Q: The target is a segment of human PHLDB1: SKVCRGYLVKMGGKIKSWKKRWFVFDRLKRTLSYYVDKHETKLKGVIYFQAIEEVYYDHLRSAAKKRFFRFTMVTESPNPALTFCVKTHDRLYYMVAPSAEAMRIWMDVIVTGAE

The starting nanobody is: EVQLVESGGGLVQPGGSLRLSCAASGFTFDDYYMSWVRQAPGKGLEWIGRIYSGGSTSYNPSLKSLVTISRDNSKNTLYLQMNSLRAEDTATYYCAREVYFKRTDSSGKTTYYMDVWGQGTTVTVSS

In silico complex, binder last:
Amino acid sequence: SKVCRGYLVKMGGKIKSWKKRWFVFDRLKRTLSYYVDKHETKLKGVIYFQAIEEVYYDHLRSAAKKRFFRFTMVTESPNPALTFCVKTHDRLYYMVAPSAEAMRIWMDVIVTGAE
Amino acid sequence: EVQLVESGGGLVQPGGSLRLSCAASGFTFDDYYMSWVRQAPGKGLEWIGRIYSGGSTSYNPSLKSLVTISRDNSKNTLYLQMNSLRAEDTATYYCAREVYFKRTDSSGKTTYYMDVWGQGTTVTVSS
Repeated sequence: SKVCRGYLVKMGGKIKSWKKRWFVFDRLKRTLSYYVDKHETKLKGVIYFQAIEEVYYDHLRSAAKKRFFRFTMVTESPNPALTFCVKTHDRLYYMVAPSAEAMRIWMDVIVTGAE
Repeated sequence: EVQLVESGGGLVQPGGSLRLSCAASGFTFDDYYMSWVRQAPGKGLEWIGRIYSGGSTSYNPSLKSLVTISRDNSKNTLYLQMNSLRAEDTATYYCAREVYFKRTDSSGKTTYYMDVWGQGTTVTVSS
């Protein structure tokens, strides 16, 4: 409950393609970090809890398609039903979970961490 | 159409226990946060707690020892278990659907809002 680890597929920041990253949620450090792989030797990015503005399921936001147009003109998620989003002040992260249960677990830890 | 229907209310003696149910229909229940709220006669609304889509819970600190919220996604049903009931727990109990987590940047406050409510079920705690 204090730490959650796992692979998620995310849209890249500089190169706009879907990439598999090892995510580490740490409630004590108040960070959501991601690495190249599970060995956690090459950090690719950090999302600080205090920077998180919104967390939402992609498919629930699709009825309000106006927001989708605001932030990105990227290729659609390879699996929209398993995609959740984390919005910070300067970036919208799209993450694809390996299952619906995994997606809901990640959403729970991130939402409760960012409260 | 989106509906929430509470059930399980009734008369119970002090010290007793009661489990309320909330049947949901018309939306993807699994992906929504849900709350229980109550209103005692002549009083304002009192938030009881929330269950997140992944099963985590958050409770009103004053009620935390008395209540447990759970969900059964296979049955589209939200539950409120209440124990050690007292006369002051007499109220109409509502379930409500919440929209996903949102934090307002300017104030730094976490905001949630309830967009669908049930009609309520009445619990009376009396000797």

Where is the site?

A: It spans target strand residues E53 to Y57, nearby H59 and L60, and a helical face from A100 to A114, followed by E115. Structures and outcomes here all come from computation, with no assay behind them. Numbering is sequential along each chain, rather than by an antibody scheme.

Q: What does V99→L/R103→K do in the nanobody's CDR3?

A: It is predicted to be neutral. Both changes are conservative, and neither this mutant nor the start can be placed reliably on the target. The start remains the parent.

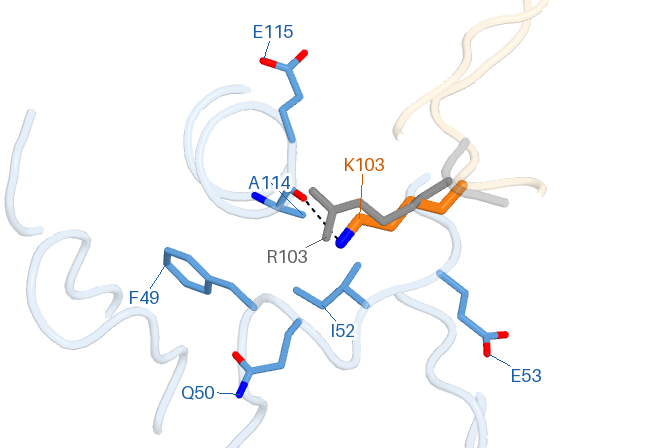
R103→K near target I52, E53 and A114, with the old side chain gray, the new orange and target residues blue. Only one of the repeated predictions is pictured each time, with dashes for its possible hydrogen bonds; the description keeps to bonds found in a majority of the models.

Q: And S56→Y, in CDR2?

A: Predicted affinity is higher, and this becomes the parent. The nanobody now takes a defined position, its new tyrosine lying against target D108 and T112, with a backbone hydrogen bond to D108. The ring may help by covering more of the helix.

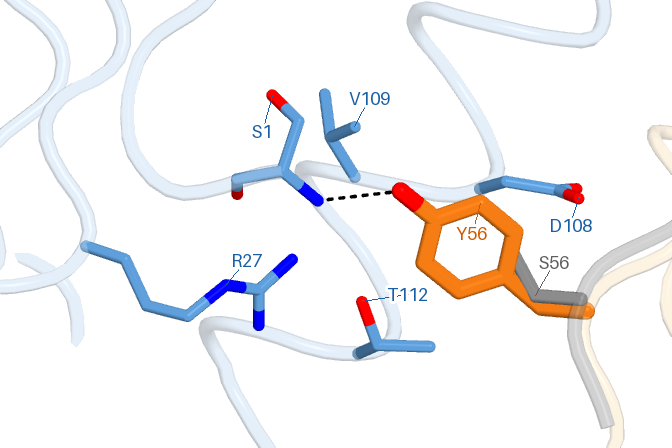
S56→Y beside target D108 and T112.

Q: What about D31→S/Y56→S/V99→L?

A: This is predicted to be strongly deleterious, and the placement becomes uncertain. It removes the new tyrosine and the salt bridge from binder D31 to target R104, either of which could matter. Binder V99 only grazes target L60 in the parent.

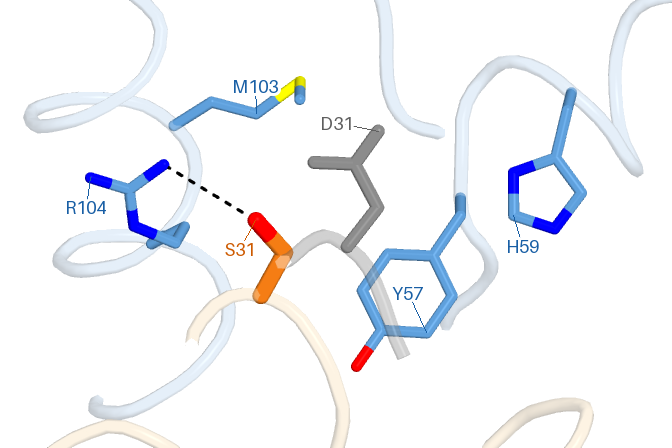
D31→S near target Y57, H59 and R104.

Q: How does Y56→S/E98→G/V99→L fare?

A: It is predicted to be harmful, and no reliable complex emerges. Binder E98 has no consistent target partner, so the cost may come from losing the tyrosine or from glycine loosening CDR3.

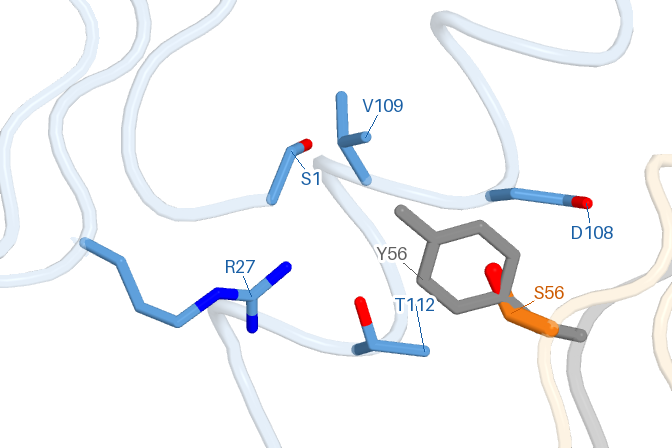
Y56→S beside target D108 and T112.

Q: And Y56→S/E98→D/V99→L?

A: Predicted affinity is much lower. Aspartate preserves the negative charge at binder position 98, yet the placement is again unresolved, so that charge alone does not hold this combination in place.

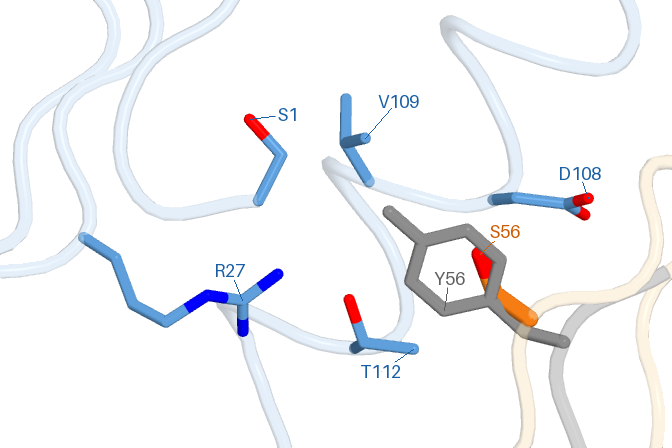
Y56→S with target D108, V109 and T112.

Q: What happens with Y56→S/V99→L/Y100→V?

A: The mutant is predicted to be deleterious, with no dependable arrangement. In the parent, binder Y100 rests against target Y56 and R61. Valine probably cannot cover that surface, though its effect is mixed with the other changes.

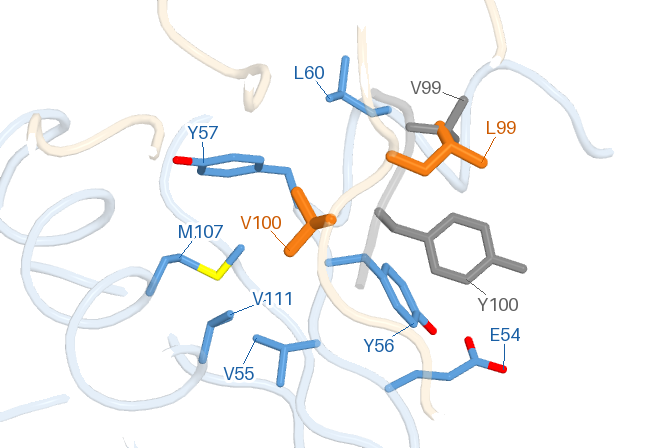
Y100→V/V99→L near target Y56, Y57 and L60.

Q: And Y33→F/Y56→S/V99→L?

A: This is predicted to be beneficial and becomes the parent. In CDR1, Y33 contacts target V111, whereas F33 also reaches M107. Binder S56 hydrogen-bonds to target D108, L99 has no lasting contact, and binder R50 gains a salt bridge to target E115. Shedding the hydroxyl at 33 plausibly suits the hydrophobic patch, although no mutant tests that alone.

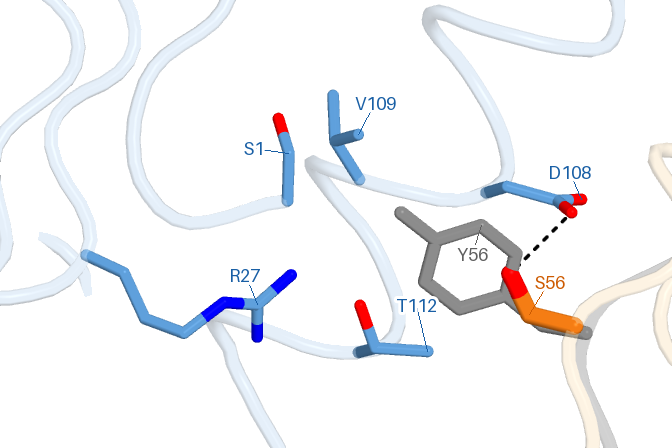
Y56→S next to target D108 and T112.

Q: What does F33→Y/L99→Y do?

A: It lowers predicted affinity. With the hydroxyl restored, binder residue 33 keeps target V111 but loses M107, while the tyrosine at 99 merely brushes target L60 and A63. This fits the idea that the patch disfavors a hydroxyl.

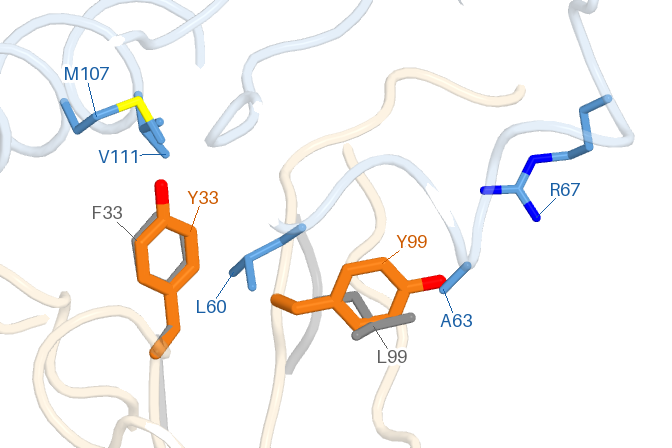
F33→Y/L99→Y with target L60, A63, M107 and V111.

Q: How about F33→W/Y100→T?

A: The pair is predicted to be harmful. Tryptophan keeps target M107 and V111, adds V55 and Y57, and hydrogen-bonds to Y57 and D108. Threonine still meets target Y56 and hydrogen-bonds to R61. However, binder D31 loses its hydrogen bond to target H59, and binder S53 leaves target Y57. Those losses, or the missing ring at 100, may outweigh the gains.

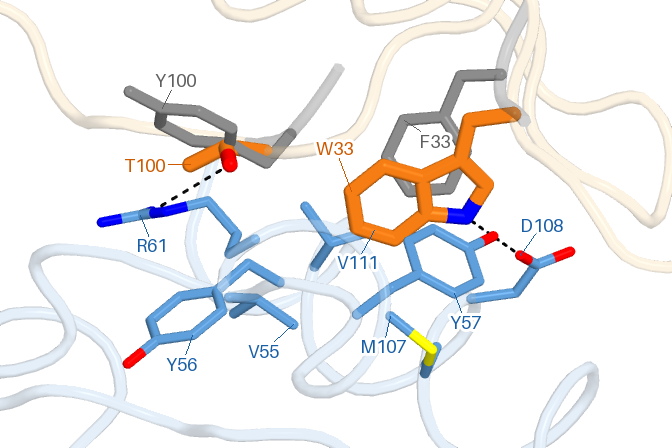
F33→W/Y100→T among target V55, Y56, Y57, R61 and M107.

Q: And S53→T/D105→P?

A: Predicted affinity falls sharply, and the complex is no longer well defined. The parent's S53 sits against target Y57 and R104, hydrogen-bonding to Y57, while binder D105 has no regular partner. An added methyl could crowd that spot, or proline could reshape CDR3.

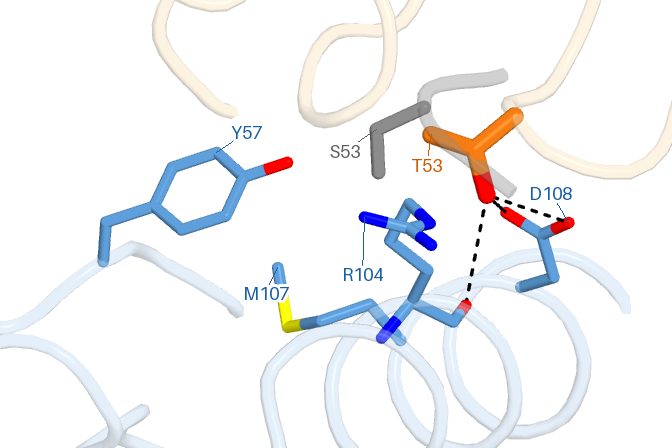
S53→T near target Y57, R104 and D108.

Q: What about D31→L/G54→R?

A: This is predicted to be very harmful, leaving no trustworthy placement. Leucine cannot reproduce binder D31's salt bridge to target R104 or its hydrogen bond to H59. Arginine replaces a glycine that makes a backbone hydrogen bond to target D108. Either change might be responsible.

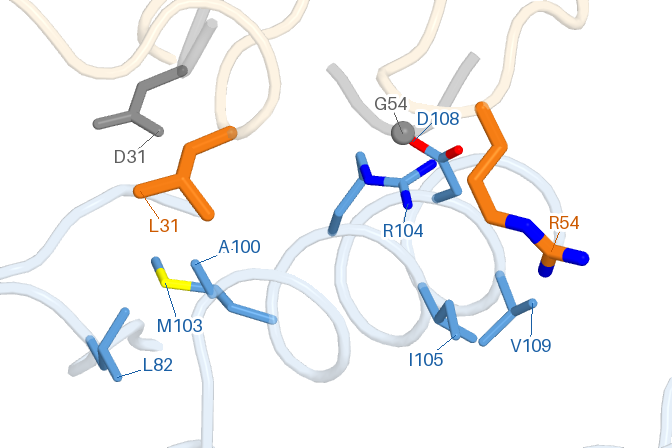
D31→L/G54→R with target A100, M103, R104 and D108.

Q: What comes of D31→L/F33→W/L99→I/Y100→K/D105→P?

A: Predicted affinity is much higher, and all five changes carry forward. Binder L31 trades the aspartate's salt bridge for nonpolar contact with target A100 and M103. Binder W33 again extends to target V55 and Y57 and hydrogen-bonds to D108. Both form backbone hydrogen bonds to target Y57, as does binder I99, where leucine has no stable contact.

Binder K100 keeps target Y56 and exchanges R61 for a salt bridge with E54, while binder P105 meets target E53. Binder R50's salt bridge is lost.

Three of these changes also appear in unfavorable mutants, so their value probably depends on their neighbors, and none can take sole credit.

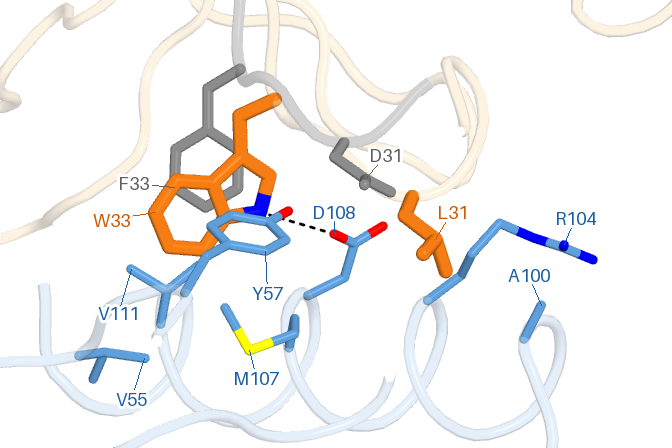
D31→L/F33→W among target V55, Y57, A100, M107 and V111.

Q: And E98→D/K102→I/T104→N/S107→T?

A: The set is predicted to be slightly helpful and becomes the parent. Binder residue 102 gives up target E54 and only skims E53, D98 stays at the fringe of target Y57, and binder residues 104 and 107 remain unengaged. These contacts do not explain the gain. It may be indirect, since binder R50 regains target E115, and binder Y52 and S53 add contacts with target D108.

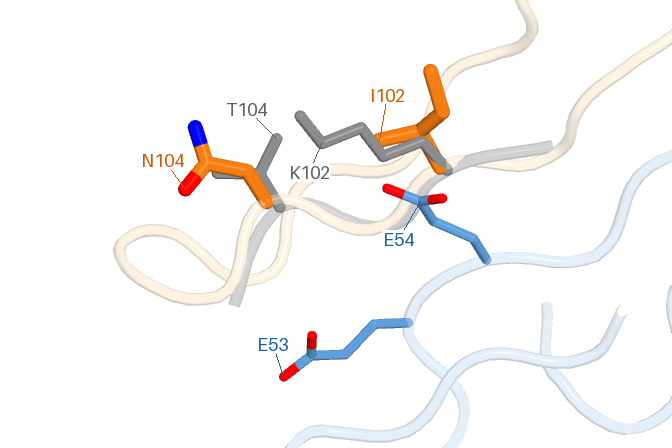
K102→I/T104→N near target E53 and E54.

Q: What does I102→R do alone?

A: It is predicted to be harmless but brings no clear gain, so the parent stays. Arginine forms a salt bridge with target E54, but the contacts just gained by binder R50, Y52 and S53 disappear, and binder K100 sits near the like-charged target R61. These effects seem to cancel.

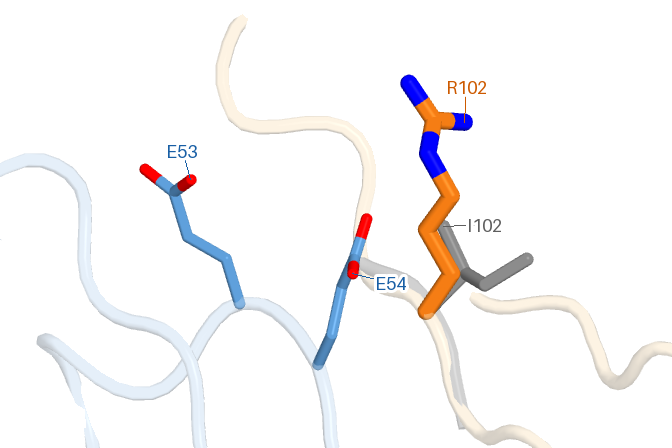
I102→R beside target E53 and E54.

Q: And S53→Y?

A: This change is predicted to be severely deleterious. Tyrosine spreads from target R104 onto E101 and I105, but lacks serine's side-chain hydrogen bond to D108. Binder D30 also loses its salt bridge to target R104, and binder L31 its backbone bond to target Y57. The bulky ring appears to displace CDR1.

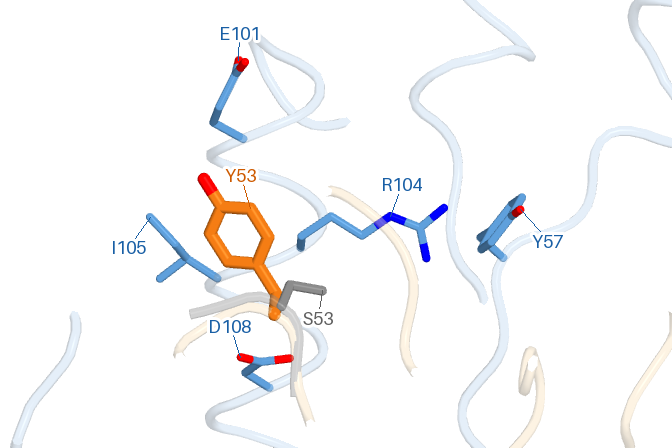
S53→Y among target E101, R104, I105 and D108.

Q: How does S53→T/G54→R/K109→E compare?

A: Predicted affinity is slightly higher, and the changes are kept. Threonine preserves serine's hydrogen bonds to target D108 and adds one to the backbone of target R104. Arginine retains glycine's backbone bond, adding a salt bridge to target D108 and contact with I105. Binder residue 109 stays unengaged, and binder Y112 loses some contact with target E115. Both CDR2 changes occur earlier in unfavorable mutants, which again suggests that context matters.

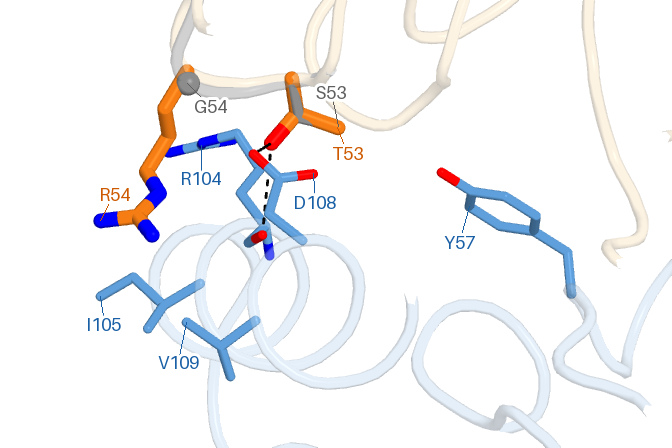
S53→T/G54→R with target R104, I105 and D108.

Q: Which design is best overall?

A: That last mutant, with predicted affinity far above the start: EVQLVESGGGLVQPGGSLRLSCAASGFTFDLYWMSWVRQAPGKGLEWIGRIYTRGSTSYNPSLKSLVTISRDNSKNTLYLQMNSLRAEDTATYYCARDIKFIRNPSTGETTYYMDVWGQGTTVTVSS

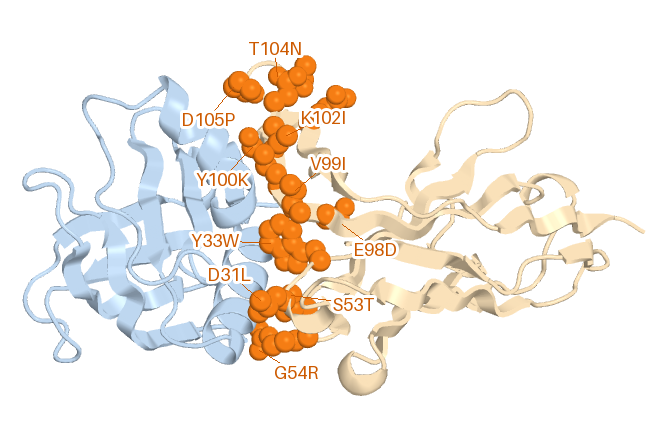
The final complex, with the target pale blue, the binder pale orange and side chains that differ from the start as orange spheres.

Q: What does this target want from a binder?

A: The predictions favor gripping its strand and helix together. Along the strand, binder I99, F101 and R103 pair backbone to backbone with target Y57, V55 and E53, while binder K100 offers a positive charge to target E54. An aromatic at binder position 33 covers target M107 and V111, with tryptophan in the best combination, alongside a nonpolar L31 against target A100 and M103.

Around the helix, they favor complementary charges: binder D30 with target R104, binder R54 with target D108, and binder R50 with target E115. Binder Y52, F101 and Y112 gather aromatic rings around target V111, and binder position 53 suits a small hydroxyl side chain that reaches target D108.

They disfavor a bulky ring at 53 and, less certainly, tyrosine at 33 or a small side chain at 100. A new contact is expected to offer little if it costs established ones.